# Reshaping a nanobody interface against arsenate reductase

The target was arsenate reductase from Rhodocytophaga: MDFNKDTVLIIYKGNSRSDKEGYGYASALKPHVHDIDVTKEPLTSTQIKEIADKLGVDVEALVDKESDIYKEEYTGMSFDASNWLNILSQKPGLLRTPIIFDGENGHIFESGRDVIKYGTTQKGM

The starting binder was a nanobody (VHH): EVQLVESGGGLVQAGESLRLSCAASGSISSDAVMGWYRQPPGKQREGVAAIITESIKGYAESVKGRFAISKANAKNTVYLQMNSLRPEDTAVYYCKVGDRGVGYWGQGTQVTVSS

In silico complex, binder last:
Amino acid sequence: MDFNKDTVLIIYKGNSRSDKEGYGYASALKPHVHDIDVTKEPLTSTQIKEIADKLGVDVEALVDKESDIYKEEYTGMSFDASNWLNILSQKPGLLRTPIIFDGENGHIFESGRDVIKYGTTQKGM
Amino acid sequence: EVQLVESGGGLVQAGESLRLSCAASGSISSDAVMGWYRQPPGKQREGVAAIITESIKGYAESVKGRFAISKANAKNTVYLQMNSLRPEDTAVYYCKVGDRGVGYWGQGTQVTVSS
Repeated sequence: MDFNKDTVLIIYKGNSRSDKEGYGYASALKPHVHDIDVTKEPLTSTQIKEIADKLGVDVEALVDKESDIYKEEYTGMSFDASNWLNILSQKPGLLRTPIIFDGENGHIFESGRDVIKYGTTQKGM
Repeated sequence: EVQLVESGGGLVQAGESLRLSCAASGSISSDAVMGWYRQPPGKQREGVAAIITESIKGYAESVKGRFAISKANAKNTVYLQMNSLRPEDTAVYYCKVGDRGVGYWGQGTQVTVSS
């Protein structure tokens, strides 16, 4: 994936109203937008690893433990990082979204509203 | 809708082995997660082992190297081989299946390990 200063990379769920709200704000931050709707174009294990590395987090931190899928199916299960890469690539509903990269600066947001708060505190976008 | 039946529990001495089985009735997706939880006396239920495929398995740190999870692909059955049992492994063991956004639980089987 291309992480450059003129591009906003937006990783989101197209069936999420909250994510689409954040998308709307984030897409106005830069003249060039690269977006990935993970419900239509699931991320590969390699892409998920790259995202985690760029965010400076363990792969498990990308797991949405507040999702209904996690609560009903995965709560308290111990998987390693390679397992989580495979699981997240197969079940994008478990991925924390939206994830916004403003150049190389990436952030995981809990909601679309949190994207708006981030933008106003960053002054430059 | 899925119903789960555990079997294989019982009373054993420390150092012995048991094999738990859980048969699921109904249709289960190929990407369902199946596993085992346990509830020790007076404690909260905790995860023990989980399997999606023979290459995607996870274990609680306390059971690594002693317990092995497997499944029979054609039978909707998950197994837990428990070796080198310790008194601390005493608990009610519950089978769980997570599939298509729903978690299904068995009624539990008692495992008691005496010293």

All structures, and all verdicts on whether binding rose, fell or held steady, came from computation rather than measurement. Numbering ran sequentially along each chain, without an antibody scheme. Below, residues numbered 68 to 91 are always the target's.

The site centered on a target loop, T75 to F79, between helical stretches carrying E72, E73 and Y74 on one side and N83 and I87 on the other. The binder's CDR2 lay against M77, F79, N83 and I87, while V33 of CDR1 met E73, Y74 and M77. Framework residue Y37 hydrogen-bonded to the T75 backbone, and CDR3 formed hydrogen bonds with E72 and E73.

Each candidate was built on, and compared with, the best design so far, called the baseline.

## The central loop and its flanks

The first candidate changed G to V at position 58 and G to E at position 98. G58 had grazed target S78 and F79, and G98 had grazed E73. The pair ranked far lower and yielded no reliable pose. Glycine fits tight spaces and unusual backbone shapes, so either side chain may have been hard to accommodate, and E98 may also have repelled the acidic E73.

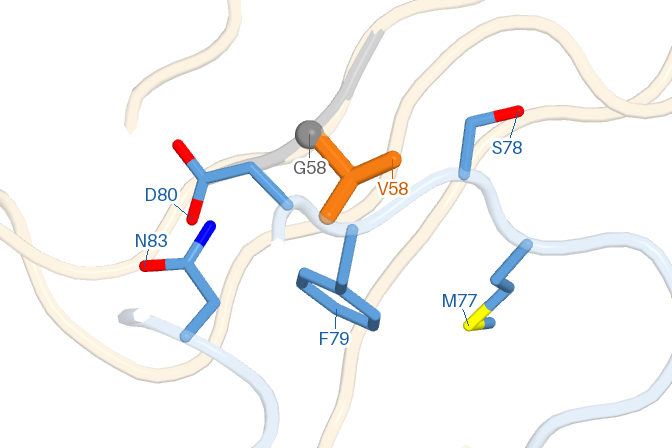
G to V at position 58, overlaid on the baseline pose, with the old residue gray, the new one orange and target residues including S78 and F79 blue. These views use one predicted model apiece and draw its polar contacts as dashes; a bond that most other predictions lack is treated as absent in the text.

Next came V to W at position 33 and K to R at position 96. V33 had rested against target E73, Y74 and M77, while K96 had hydrogen-bonded to the E72 backbone. The result was a large predicted loss, with no dependable placement of the binder. Tryptophan may have overfilled the space, or arginine may have disturbed the hydrogen bond despite keeping the charge.

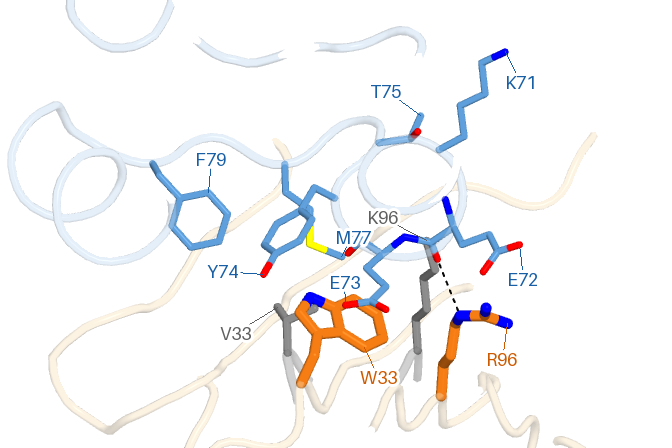
V to W at position 33 and K to R at position 96, with target E72, E73, Y74 and M77.

Another candidate combined A to I at position 50 with Y to Q at position 59. A50 had sat against target M77 and F79, and Y59 had shared a backbone-to-backbone hydrogen bond with S78. It came out far behind in the prediction, and its pose was uncertain. Since a backbone bond needs no particular side chain, crowding by isoleucine was a plausible cause.

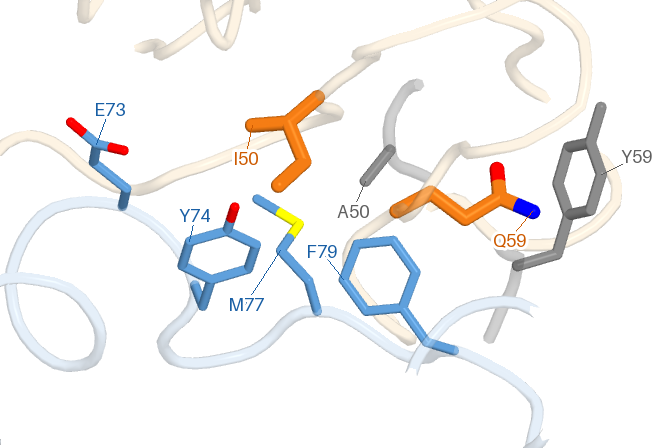
A to I at position 50 and Y to Q at position 59, with target M77 and F79.

G to L at position 58 was paired with V to L at position 102. G58 had lightly touched target S78 and F79, as V102 had E72 and E73. This candidate ranked lower. L58 settled against M77, S78 and F79, L102 stayed peripheral, and binder K96 gained a hydrogen bond to T75. However, binder Y37 lost its packing with M77, A50 its packing with F79, and K57 its backbone bond to N83. The leucine's new contacts apparently displaced more useful ones.

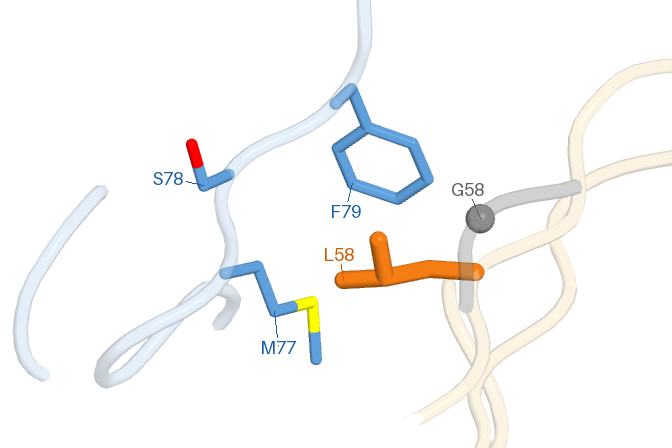
G to L at position 58, with target M77, S78 and F79.

## The rims at Q90, K91 and E72

D to L at position 31 came with G to E at position 103. The old residues had only brushed target K91 and E72, respectively. The combination was predicted to be strongly deleterious, and no trustworthy complex emerged. Placing a glutamate near E72 could have caused repulsion or crowding.

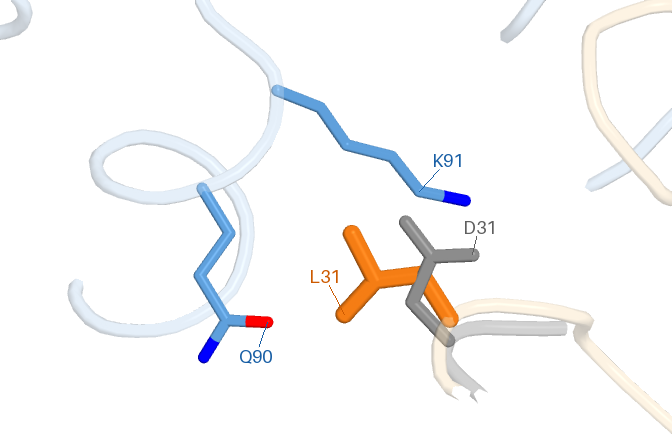
D to L at position 31, with target Q90 and K91.

D to L at position 31 was then joined by D to Q at position 99. D31 had skimmed target K91, and D99 had skimmed E73. This pair ranked higher and became the baseline. L31 packed against Q90 and formed a backbone hydrogen bond to K91. Binder R100 gained a backbone bond to E73, although V33 stopped packing there. Both the added packing and the removal of negative charge near E73 may have helped. The result also cast suspicion on E103 in the preceding candidate.

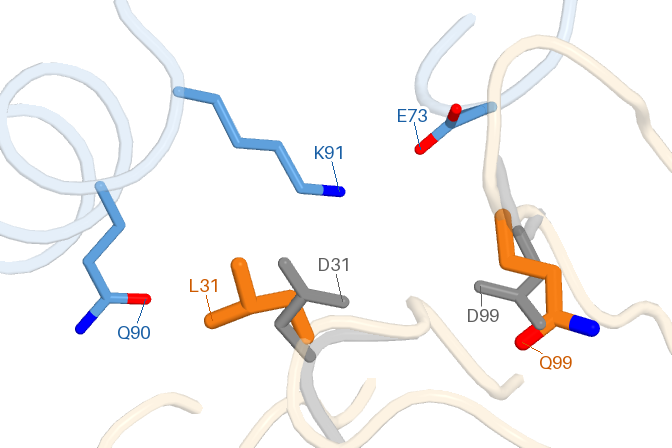
D to L at position 31 and D to Q at position 99, with target E73, Q90 and K91.

The next substitutions were G to D at position 35 and Q to N at position 99, where the old residues had made faint contact with target M77 and E73, respectively. A large predicted loss followed, without a credible pose. Burying a charged aspartate near the nonpolar M77 would probably have been costly.

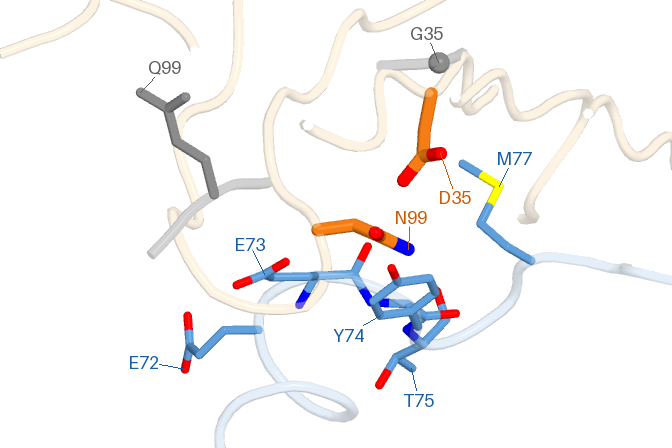
G to D at position 35 and Q to N at position 99, overlaid on the baseline pose with target E73 and M77.

I to Y at position 56 accompanied G to F at position 103. I56 had lain against target F79, N83 and I87, whereas G103 had hardly reached E72. The candidate ranked far lower and could not be placed reliably. Either aromatic ring may have needed more room than the interface offered.

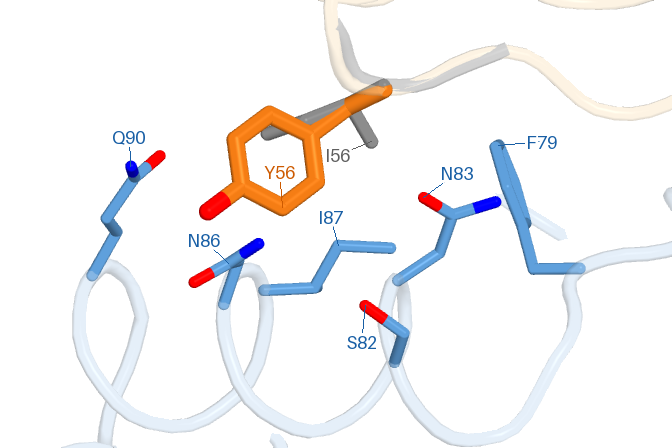
I to Y at position 56, overlaid on the baseline pose with target F79, N83 and I87.

Another candidate changed L to D at position 31 and G to S at position 103. L31 had packed against target Q90 and bonded through its backbone to K91, while G103 had grazed E72. The pair was predicted to be very harmful. Yet D31 kept the backbone bond and packed against K91, and S103 hydrogen-bonded to both the backbone and side chain of E72. Lost Q90 packing may have mattered, but the contacts did not explain so large a drop.

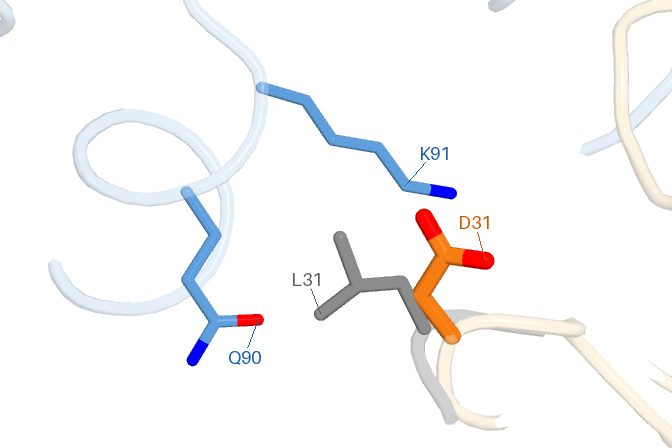
L to D at position 31, with target Q90 and K91.

## Around the aromatic patch of Y74 and F79

S to T at position 29 was combined with I to V at position 52. S29 had no persistent target contact, and I52 had leaned on I87. The change was predicted to be about neutral, so the baseline stood. T29 remained uninvolved, V52 only brushed Y74, and binder V33 regained its packing with E73. Small gains and losses may have cancelled.

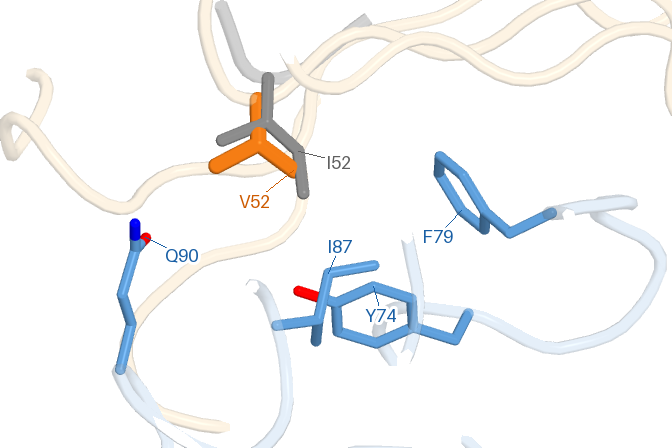
I to V at position 52, with target Y74, F79 and I87.

Next were V to E at position 33 and K to H at position 96. V33 had rested on target Y74, and K96 had bonded to the E72 backbone. This candidate fell far behind in the prediction, with no well-defined pose. Adding an acid while removing a positive charge probably suited the E72 and E73 surface poorly.

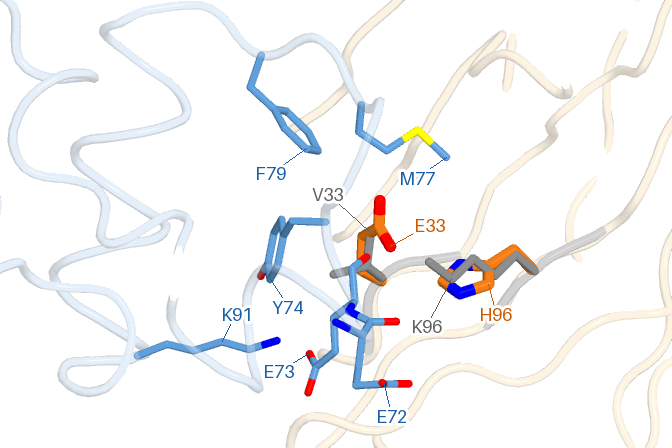
V to E at position 33 and K to H at position 96, overlaid on the baseline pose with target E72, E73 and Y74.

V to L at position 33 came with G to Y at position 98. V33 had packed against target Y74, and G98 had skimmed E73. The pair ranked far lower, leaving the binding geometry unresolved. Leucine kept the nonpolar character, so its different branching or the bulk of Y98 may have been responsible.

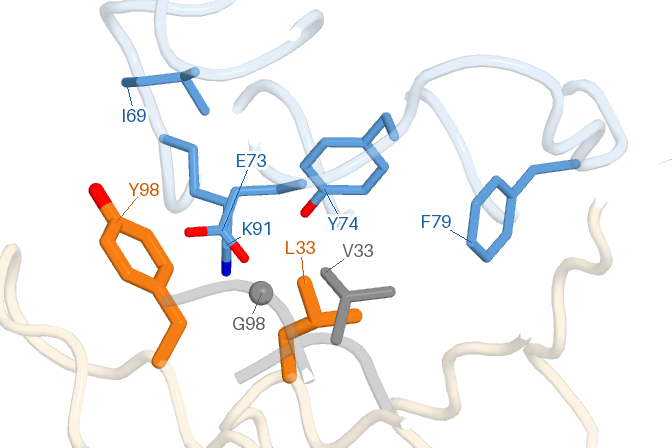
V to L at position 33 and G to Y at position 98, with target E73, Y74 and F79.

V to A at position 33 was paired with G to D at position 101. V33 had contacted target Y74, and the G101 backbone had hydrogen-bonded to E73. The predicted loss was large, and no pose was convincing. Alanine may have left a gap, while aspartate may have repelled E73 or distorted CDR3.

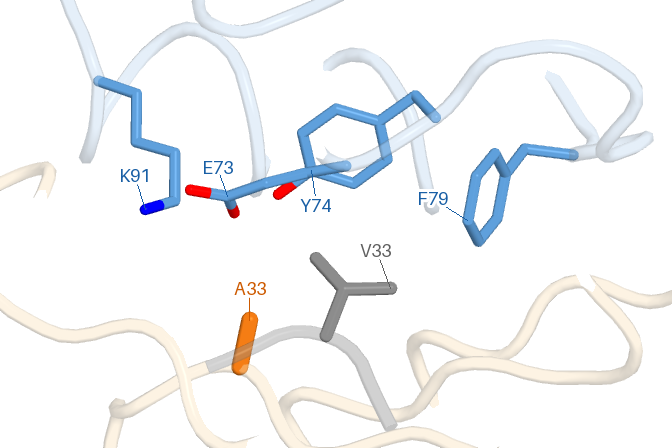
V to A at position 33, with target E73, Y74 and F79.

Y to R at position 59 was tried with G to L at position 103. In this baseline, the old residues had only glancing contact with target S78 and E72, respectively. The combination was predicted to be strongly deleterious and gave no reliable complex. Position 103 again seemed to need glycine, though R59 could have contributed.

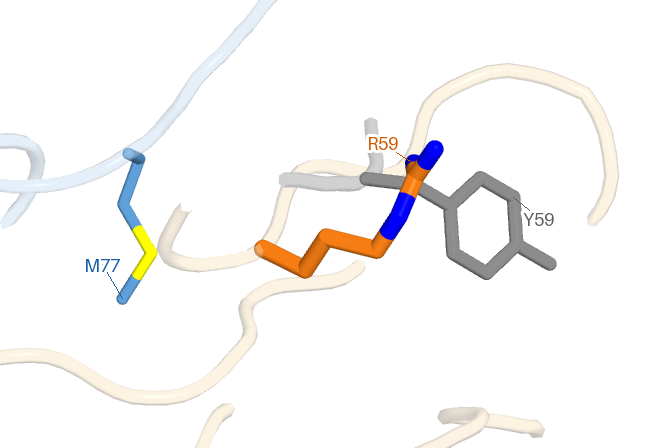
Y to R at position 59, with target M77.

V to I at position 33 accompanied R to N at position 100. V33 had packed against target Y74, and the R100 backbone had bonded to E73. This candidate came out ahead in the prediction and became the baseline. I33 reached E73, Y74 and F79, and N100 preserved the backbone bond. Binder I52 gained packing with Y74, while L31 lost it with Q90. Isoleucine keeps valine's branching near the backbone and adds one carbon, which plausibly filled the aromatic patch better, although its effect was not separated from that of N100.

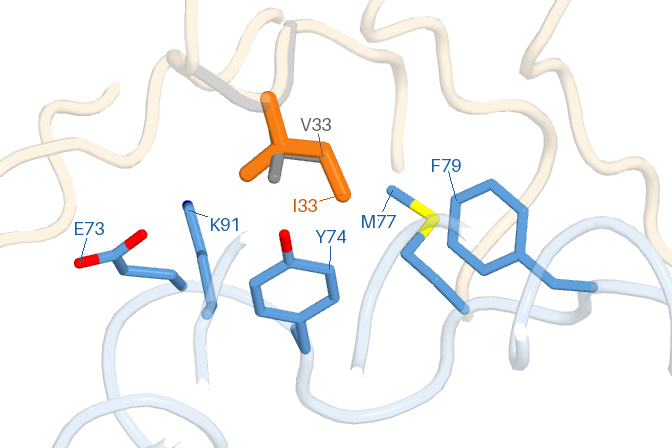
V to I at position 33, with target E73, Y74 and F79.

I to V at position 52 then returned, with T to G at position 53. I52 had lain against target Y74 and I87, and T53 had no lasting contact. The pair was predicted to be beneficial, and both substitutions entered the baseline. V52 packed against Y74 and F79, G53 made no steady contact, and binder L31 recovered its packing with Q90. Because the earlier V52 candidate had been neutral, the gain may have depended on flexibility from G53 or on the presence of I33.

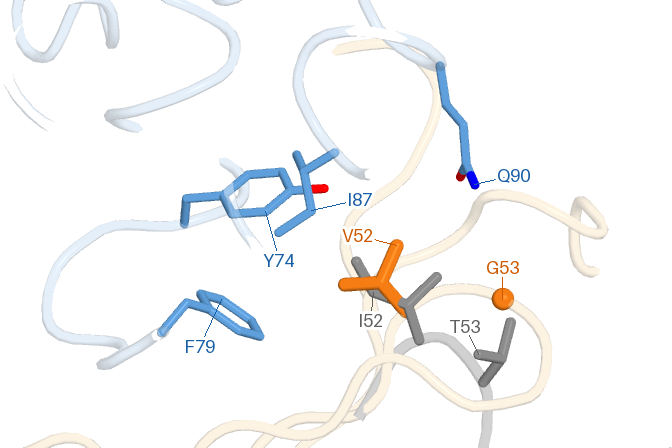
I to V at position 52 and T to G at position 53, with target Y74, F79 and I87.

## The S78 backbone and the acidic edge

G to R at position 58 was combined with Q to K at position 99. G58 had brushed target S78 and F79, and Q99 had brushed E73. The candidate ranked far lower. R58 packed against S78 and F79 and hydrogen-bonded to the S78 backbone, while K99 remained marginal. Meanwhile, binder A50 lost its packing with F79, and K57 and Y59 lost their backbone bonds to N83 and S78. As with leucine, a side chain at position 58 seemed to pry its neighbors off the target.

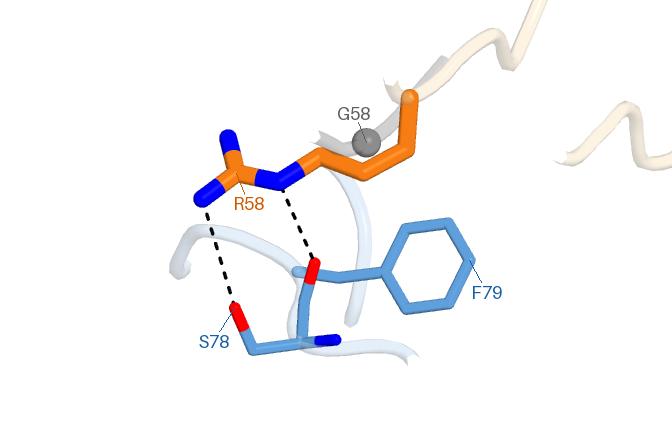
G to R at position 58, with target S78 and F79.

G to K at position 98 came with G to T at position 103, replacing glycines that had lightly touched target E73 and E72, respectively. The outcome was a large predicted loss with no dependable pose. Lysine offered a complementary charge, so limited space or altered loop shape seemed likelier causes than repulsion.

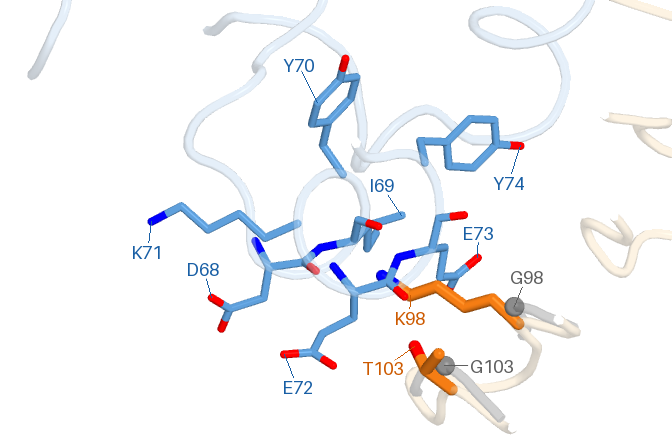
G to K at position 98 and G to T at position 103, overlaid on the baseline pose with target E72 and E73.

Q to I at position 99 was paired with V to N at position 102. Q99 had grazed target E73, and V102 both E72 and E73. The pair came out behind in the prediction. The new residues made similarly faint contacts, while binder I56 lost packing with N86. An indirect shift was possible, but the local contacts offered no explanation.

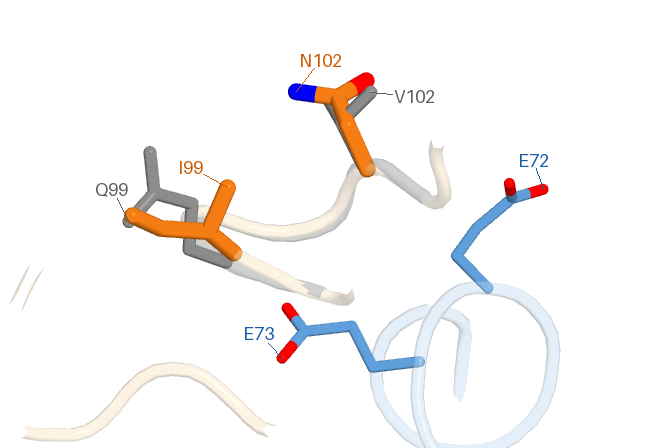
Q to I at position 99 and V to N at position 102, with target E72 and E73.

## The whole interface

The best design carried L31, I33, V52, G53, Q99 and N100. It ranked far higher than the start, and its interface was predicted with confidence.

Its sequence was: EVQLVESGGGLVQAGESLRLSCAASGSISSLAIMGWYRQPPGKQREGVAAIVGESIKGYAESVKGRFAISKANAKNTVYLQMNSLRPEDTAVYYCKVGQNGVGYWGQGTQVTVSS

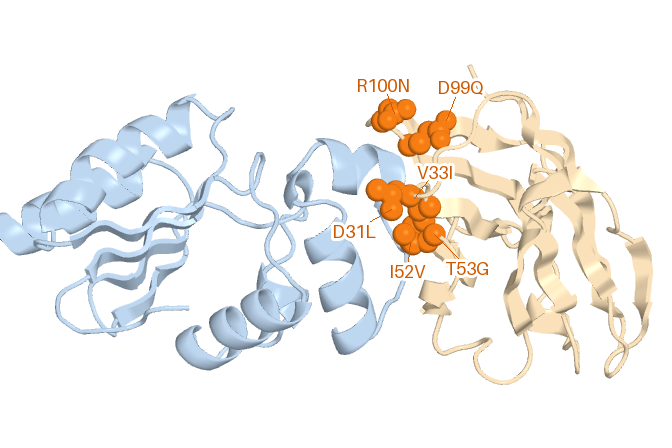
The final complex, with the target pale blue, the binder pale orange and side chains that differ from the start as orange spheres.

The predictions favored compact, nonpolar binder side chains over target Y74, M77, F79 and I87: isoleucine at positions 33 and 56, alanine at 50 and valine at 52. Leucine at 31 extended the packing to Q90. Around this core, binder Y37 and K96 hydrogen-bonded to the target backbone, while the backbones of K57 and Y59 held N83 and S78, and those of N100 and G101 held E73. Uncharged polar residues at 99 and 100 suited that acidic edge.

The predictions disfavored added negative charge near target E72, E73 or M77, much bulkier residues in the core, and replacement of binder glycines 35, 58, 98, 101 and 103. Because substitutions came in pairs, these lessons remained inferences, best supported at positions 58, 98 and 103, where several different replacements all ranked lower. Overall, the favored binder fitted the aromatic patch closely while leaving room for its backbone hydrogen bonds.